The target is the Nitrosopumilus output domain-containing protein from Nitrososphaerota.

Target sequence, possibly one domain of the protein: MDSSFEPYRLAVISYVELVLMRRGNTNYHLVLARLGSLYDCKIGDCYDHPQYLKTVLKDVYGEEYTSIISQIKSYLGELADVQEVIDFFKIMET

Starting antibody Fv, with VH and VL each numbered sequentially: VH: QVQLVQSGAEVKKPGASVKVSCKAFGYTFTLYIMHWVRQAPGQGLEWVGWIFPHSGNTNYAQKFQGRVTMTRDTSISTAYMELSRLRSDDTAVYYCAREGEEYPALGIWGQGTMVTVSS VL: DIQMTQSPSSVSASVGDRVTIACRASESIGIFLNWYQQRPGKAPQLLIYAASNLRSGVPSRFSGSGSGTDFTLTINSLQPEDFATYYCQQDNLLSSTFGGGTKLEIK

Predicted starting complex, target first:
């Protein structure tokens, strides 16, 4: 609902970054570069633009995309059940 | 091995500020969220907040909003918690604690830093 | 914020006893509940995460169960080293909350 609610945004984006970084710095920085070049979007602001993040992550990670999304949801725990976060992951999972 | 080493005990007067440090060893500091938890003498555990060292993003418990600031210096793998406008009921042991490898539960704890606030 | 209520606040038991400690959340938290043990003068140590998963190295006499609002920690066949204070924790990045603790004392 409120896309400016910082605590949910900060938690989701922190675990997105954490999971990507743990999988390797090269692809993480490629994601940052592609978000910037394609959408003029910093990863910290892409919570409001899940379609941008989805497109870039699928391009960079290919078949690993689904496991990445699952891992992020696992870390979020009960936050993944909040409606705003549910809506975010509906887009990421389609 | 993986270890968190905190700064030494502090004695402060009401109204002052305190800054506690937590130096990380044996792992990649930027890849794990760090939490701060406090415990008043004879009391239970109280969550203060977290910082993600890579981004500097933080989240604080409502009770501490406006009085706590969490920062880090990634060049020396050190997290900091600063608490301002100290009161006597801020007297506690302050712990840093790192999330685990596979789940965000707090698997690695520092030794604690006693902060005493008295006139 | 979610309130976490532990009961009992203290319990006296003998070596070999079975002890059950309860933790109740003010609203559903799914399975996102952790248990910690704290010995006097020491930092807490994680025992169980996500309601029922034993941390590596924790003895199998410890078990956790529950979901939603009602959770239990069970210690089968108490050992001398189990006399400590136990805390539950609601595992949330926004408003993480610990229970008040249960002190387990030797009878």
């Amino acid at each position: 609902m409120d896309s400016s609610f910082e605590p949910y945004r900060l938690a989701v984006i922190s675990y997105v970054e954490l999971v990507l970084m743990r999988r390797g710095n090269t692809n993480y920085h490629l994601v940052l570069a592609r978000l910037g070049s394609l959408y003029d979007c910093k990863i910290g602001d892409c919570y409001d633009h899940p379609q941008y993040l989805k497109t870039v992550l699928k391009d960079v990670y290919g078949e690993e995309y689904t496991s990445i999304i699952s891992q992020i949801k696992s870390y979020l725990g009960e936050l993944a059940d909040v409606q705003e976060v549910i809506d975010f992951f509906k887009i990421m999972e389609t | 091995q993986v270890q968190l080493v905190q700064s030494g005990a502090e004695v402060k007067k009401p109204g002052a500020s305190v800054k506690v440090s937590c130096k990380a060893f044996g792992y990649t500091f930027t890849l794990y969220i760090m939490h701060w938890v406090r415990q008043a003498p004879g009391q239970g555990l109280e969550w203060v907040g977290w910082i993600f060292p890579h981004s500097g993003n933080t989240n604080y418990a409502q009770k501490f909003q406006g009085r706590v600031t969490m920062t880090r210096d990634t060049s020396i793998s050190t997290a900091y918690m600063e608490l301002s406008r100290l009161r006597s009921d801020d007297t506690a042991v302050y712990y840093c604690a790192r999330e685990g490898e596979e789940y965000p539960a707090l698997g690695i704890w520092g030794q604690g830093t006693m902060v005493t606030v008295s006139s | 914020d979610i309130q976490m209520t532990q009961s009992p606040s203290s319990v006296s038991a003998s070596v070999g006893d079975r002890v059950t400690i309860a933790c109740r959340a003010s609203e559903s938290i799914g399975i996102f509940l952790n248990w910690y043990q704290q010995r006097p003068g020491k930092a807490p140590q994680l025992l169980i995460y996500a309601a029922s998963n034993l941390r590596s190295g924790v003895p199998s006499r410890f078990s956790g169960s529950g979901s939603g609002t009602d959770f239990t920690l069970t210690i089968n066949s108490l050992q001398p080293e189990d006399f400590a204070t136990y805390y539950c924790q609601q595992d949330n990045l926004l408003s993480s909350t610990f229970g008040g603790g249960t002190k387990l004392e030797i009878k």

All structures and effects described here come from a structural model, so they are plausible predictions that no measurement has verified.

The first step swaps L to F at position 106 of VH, in CDR-H3, where the leucine has no lasting contact with the target. Predicted affinity decreases, and the starting sequence remains the working design. The model cannot place the variant with confidence. Target contacts do not explain the loss, though the larger ring may fit poorly within the antibody itself.

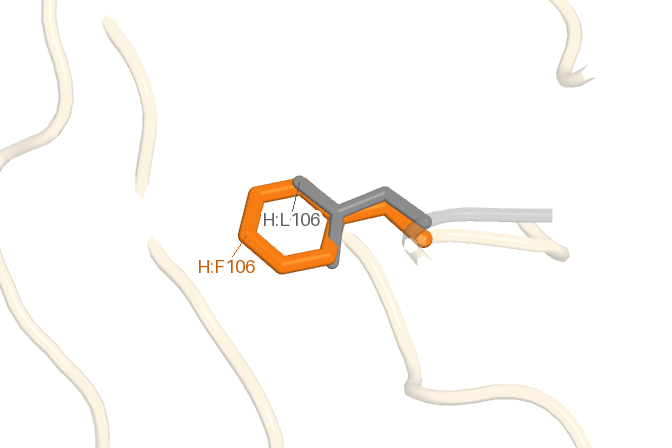
L to F at VH position 106, with the old side chain gray and the new one orange; target residues, blue in close-ups, are too distant to appear here. Each close-up shows one of several predicted models, with close polar atoms joined by dashes; the description keeps to bonds found in a majority of the models.

In CDR-L1, VL F32 lies against target G77 and E78. Swapping F to N at position 32 is expected to hurt, so the phenylalanine stays. No reliable binding arrangement emerges for the variant. Glycine leaves the target backbone exposed, and a broad aromatic ring probably covers that surface better than a small amide can.

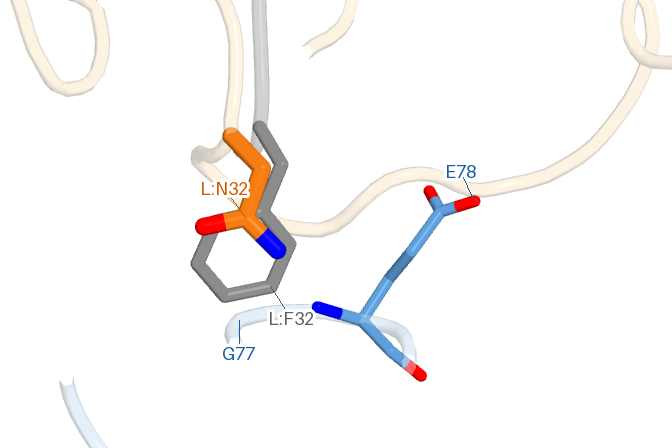
F to N at VL position 32, beside target G77 and E78.

VL Q90, in CDR-L3, rests against target E78 and forms a hydrogen bond with it. This step swaps Q to R at position 90. Predicted affinity increases greatly, and the variant becomes the working design. The arginine forms a salt bridge with target E78. The likely source of the gain is charge pairing: like glutamine, arginine can donate hydrogen bonds, but it also offers a positive charge to the negative carboxylate.

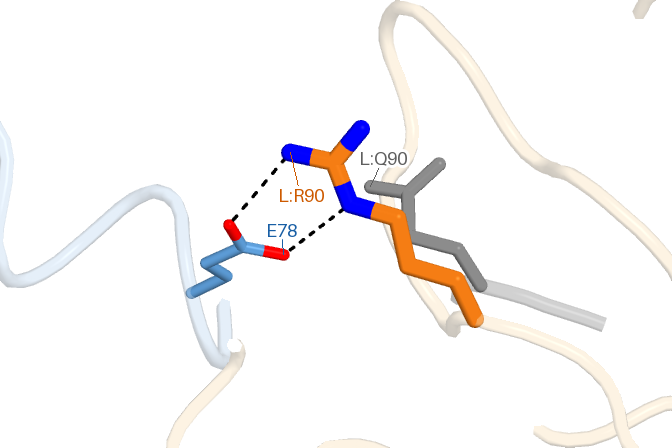
Q to R at VL position 90, with target E78.

With VL R90 in place, the next swap is L to E at position 94 of the same loop, where the leucine nestles against target P7, Y8 and L79. The modelled interaction gets much weaker, and the swap is dropped. The variant's position on the target is uncertain. Those target residues form a largely nonpolar patch, which would give a glutamate little in return for the water it must shed.

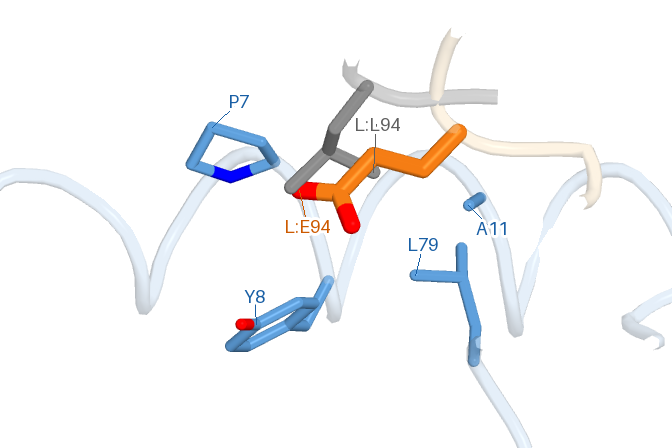
L to E at VL position 94, overlaid on the earlier design's pose with target P7, Y8, A11 and L79.

VH F52, in CDR-H2, presses on target S14 and L18, one helical turn apart. With F to S at position 52, the antibody is expected to be a far weaker binder, and the working design is unchanged. The model finds no convincing pose. Serine is probably too short and too polar to replace a ring that spans both residues and shields the target leucine from water.

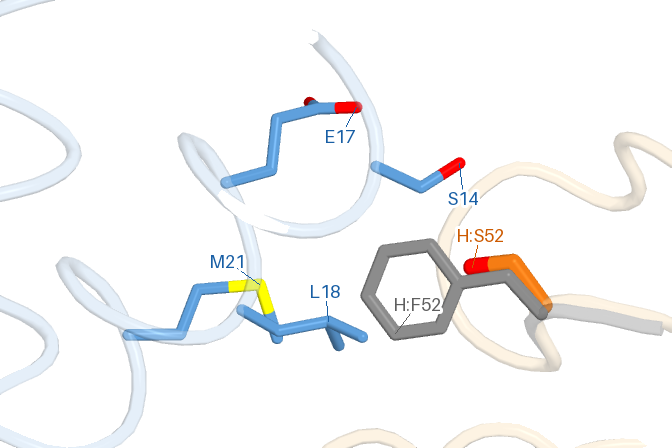
F to S at VH position 52, with target S14, E17, L18 and M21.

Back in CDR-L3, VL L93 sits against target Y15. Swapping L to I at position 93 leaves predicted affinity about the same, and the working design keeps its leucine. The isoleucine meets the same tyrosine. The two side chains match in size and are both nonpolar, so this contact seems to tolerate a change in where the chain branches.

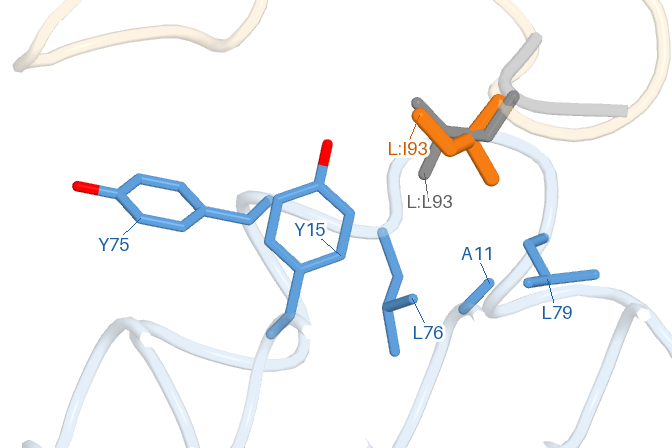
L to I at VL position 93, among target A11, Y15, Y75, L76 and L79.

The next step swaps I to N at position 29 of VL, a CDR-L1 residue that only grazes target E78 in the working design. This is expected to hurt considerably and is not kept. The asparagine grazes the same glutamate, so direct contacts do not account for the result. One possibility is that the isoleucine anchors its loop through nonpolar packing that an amide cannot supply.

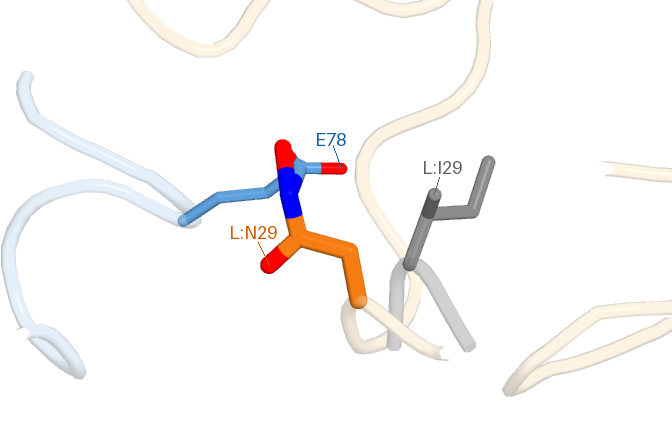
I to N at VL position 29, near target E78.

In CDR-H3, VH P104 lies against target Y15 and Y75. When P is swapped to W at position 104, predicted affinity decreases sharply, so the proline is retained. The resulting complex is too uncertain for its contacts to be read. Proline fits compactly against aromatic rings and restricts the backbone; tryptophan may crowd the tyrosines, alter the loop's shape, or both.

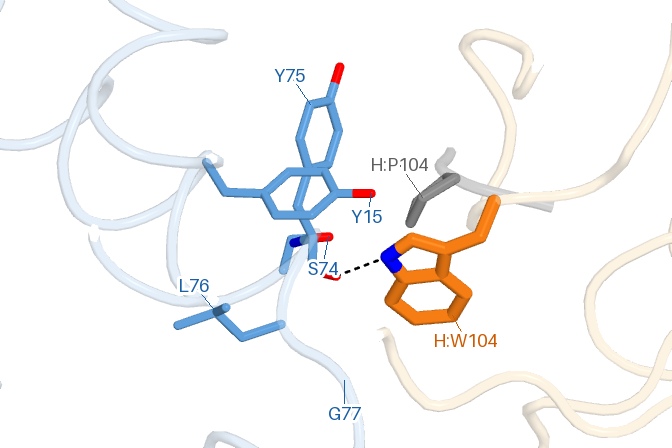
P to W at VH position 104, with target Y15, S74, Y75, L76 and G77.

The swap of F to N at position 32 of VL now returns, this time alongside VL R90. The phenylalanine still covers target G77 and E78. The modelled interaction gets weaker, and the swap is set aside. The asparagine touches target E78 and hydrogen bonds to it, but loses target G77. Elsewhere, VL N92 loses its hydrogen bond to target E78, and VH W50 loses its packing against target A11. The new polar contact apparently cannot repay the loss of the ring and these wider changes.

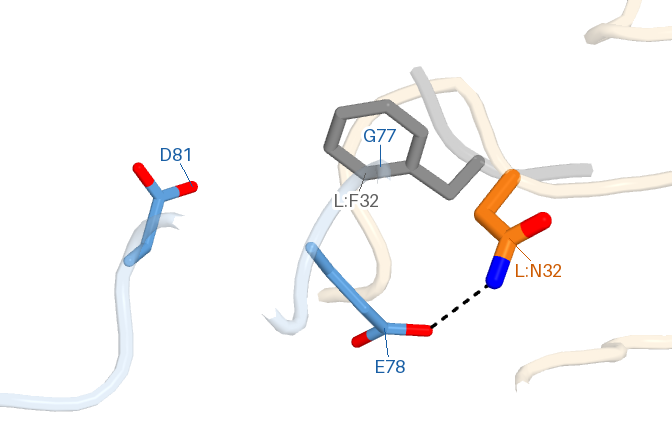
F to N at VL position 32, with target G77, E78 and D81.

VL R90 holds its salt bridge to target E78 as the next step swaps R to Y at position 90. The variant is expected to be a much weaker binder, and the arginine stays. The model gives no dependable placement for it. Tyrosine, like the original glutamine, has no charge to pair with the glutamate, and its rigid ring may also be awkward in this space.

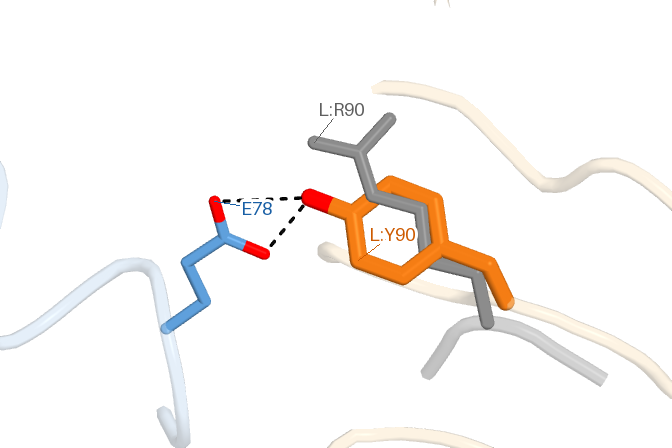
R to Y at VL position 90, beside target E78.

VH N59, in CDR-H2, makes only glancing contact with target P7. Swapping N to D at position 59 makes the modelled interaction far weaker, so it is not carried forward. The aspartate touches the proline just as lightly, leaving the loss unexplained by contacts. Since the shape hardly changes, the added negative charge or the loss of the amide's hydrogen bond donor may be responsible.

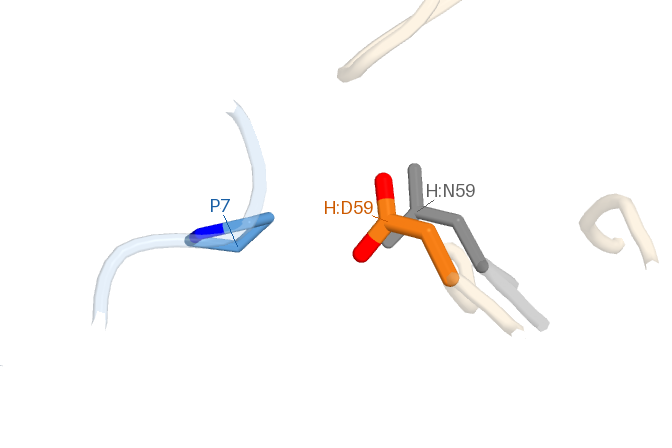
N to D at VH position 59, near target P7.

In CDR-H1, VH T30 brushes target M21, and this step swaps T to V at position 30. Predicted affinity decreases steeply, and the threonine remains. Valine makes the same faint contact, so the interface offers no clear cause. The swap puts a methyl group in place of a hydroxyl, which may be needed to face water or to steady the loop.

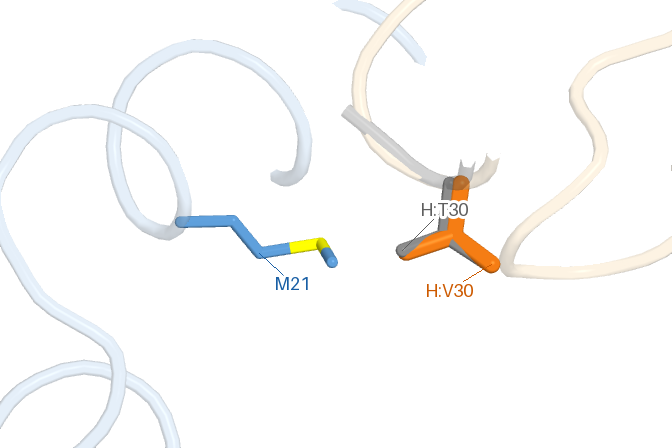
T to V at VH position 30, near target M21.

VH W50, in CDR-H2, rests on L10 and A11 of a target helix. Swapping W to D at position 50 is expected to hurt badly, and the working design keeps the tryptophan. How the variant would sit on the target is unresolved. A short, charged side chain probably leaves these nonpolar residues uncovered, and may also remove support from neighbouring antibody loops.

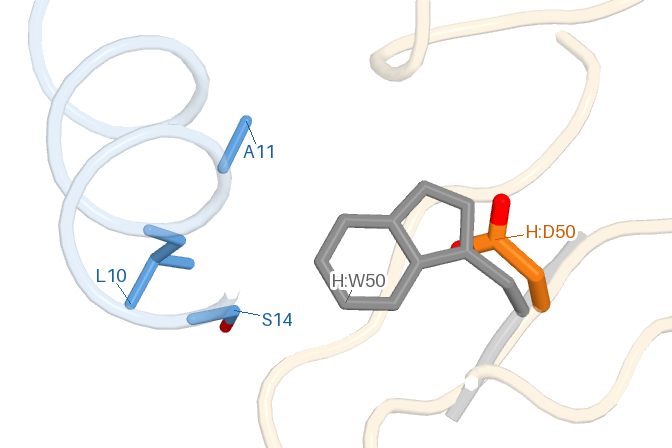
W to D at VH position 50, overlaid on the earlier design's pose with target L10, A11 and S14.

Further along CDR-H2, VH T58 has only marginal contact with target L10. The swap of T to S at position 58 is expected to help, and it joins VL R90 in the working design. The serine's own contact is still marginal, but VH W50 now also packs against target S14, and VL N92 against target L79. The benefit therefore looks indirect: removing a methyl group while keeping the hydroxyl may let the antibody settle more closely.

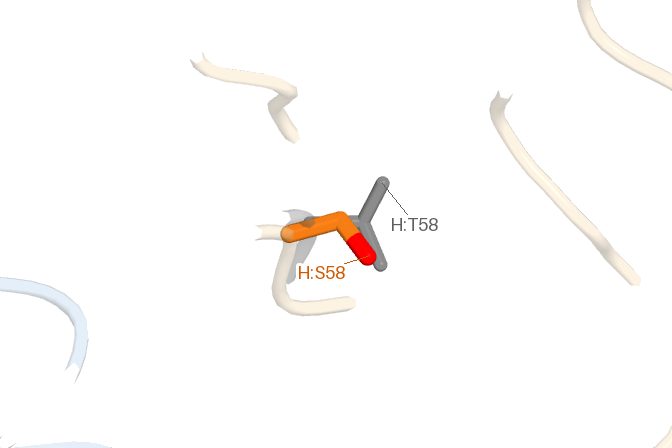
T to S at VH position 58, with no target residue near enough to draw.

On this background, R to Y at position 90 of VL is tried again, replacing the arginine that pairs with target E78. The modelled interaction gets much weaker, so the working design keeps VL R90 along with VH S58. Once more the tyrosine variant has no well-defined pose. The same result on both backgrounds supports the idea that this site favors a positive charge.

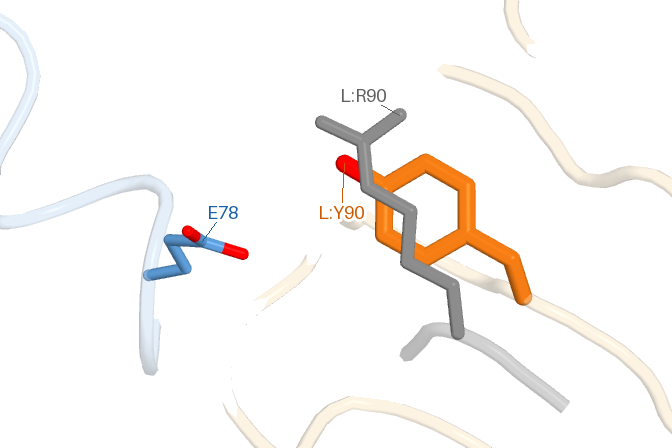
R to Y at VL position 90, shown with target E78.

VH Y32, in CDR-H1, leans on target R22. With Y to I at position 32, the antibody is expected to be a far weaker binder, and the swap is discarded. The model does not settle on a trustworthy complex. An aromatic face is a good partner for arginine's long, positively charged side chain, and the shorter, branched isoleucine probably cannot stand in for it.

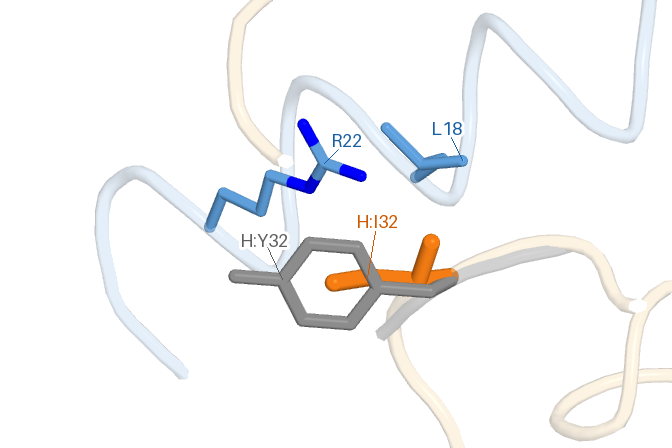
Y to I at VH position 32, overlaid on the earlier design's pose with target L18 and R22.

In CDR-H3, VH E101 is linked to target R22 and Y75 by backbone hydrogen bonds. Swapping E to D at position 101 is expected to make little difference, and the glutamate is kept. The aspartate preserves those bonds. Because they involve the backbone and the charge is unchanged, shortening the side chain probably costs little.

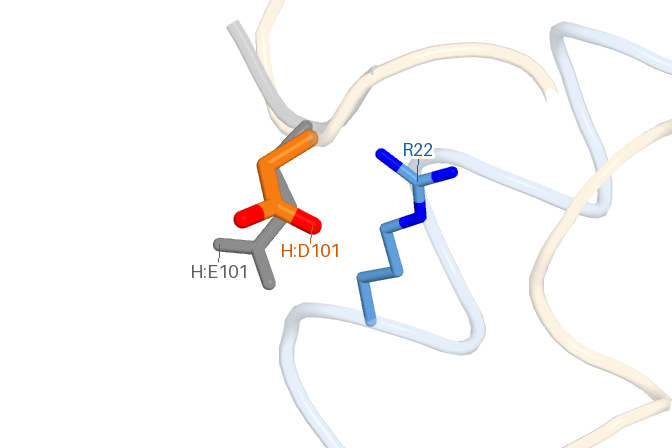
E to D at VH position 101, beside target R22.

The best design overall carries Q to R at position 90 of VL and T to S at position 58 of VH. It is expected to be a much stronger binder than the starting antibody, and its interface is modelled with confidence.

Final design: VH: QVQLVQSGAEVKKPGASVKVSCKAFGYTFTLYIMHWVRQAPGQGLEWVGWIFPHSGNSNYAQKFQGRVTMTRDTSISTAYMELSRLRSDDTAVYYCAREGEEYPALGIWGQGTMVTVSS VL: DIQMTQSPSSVSASVGDRVTIACRASESIGIFLNWYQQRPGKAPQLLIYAASNLRSGVPSRFSGSGSGTDFTLTINSLQPEDFATYYCQRDNLLSSTFGGGTKLEIK

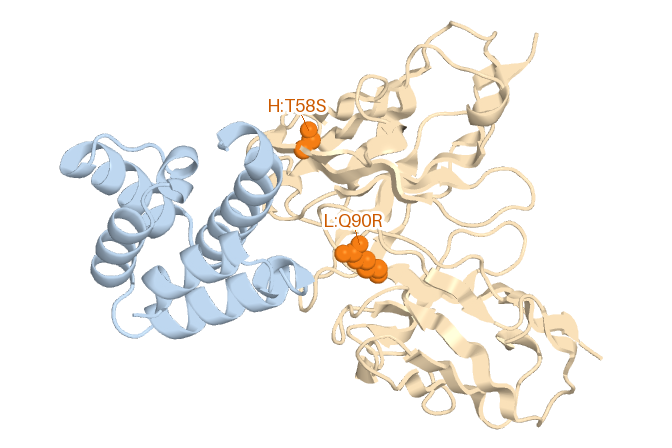
The whole final complex, with the target pale blue, the antibody pale orange and the side chains that differ from the start as orange spheres.

Against this target, the predictions favor a positive partner for target E78, best supplied here by VL R90, with VL N92 adding a hydrogen bond. They also favor aromatic rings at several sites: VL F32 over target G77 and E78, VH W50 and F52 along the helical face of target L10, A11, S14 and L18, and VH Y32 against target R22. Nonpolar side chains suit VL position 94, at target P7, Y8 and L79, and VL position 93, where leucine or isoleucine meets target Y15. Compact proline is preferred to tryptophan at VH position 104, while either acidic residue serves at VH position 101.

The modelled interface also includes packing by VH L31 and I33, and hydrogen bonds from VH H54 to target E17 and Y28 and from VH E99 to target Y15, although no swap tests these.

The predictions argue against stripping away the aromatic rings, putting charge on the nonpolar patches, or adding bulk at VH positions 104 and 106. Light contact does not make a position free to change: the model prefers serine to threonine at VH position 58, and strongly prefers VL I29, VH T30 and VH N59 to similarly sized replacements of different polarity or charge.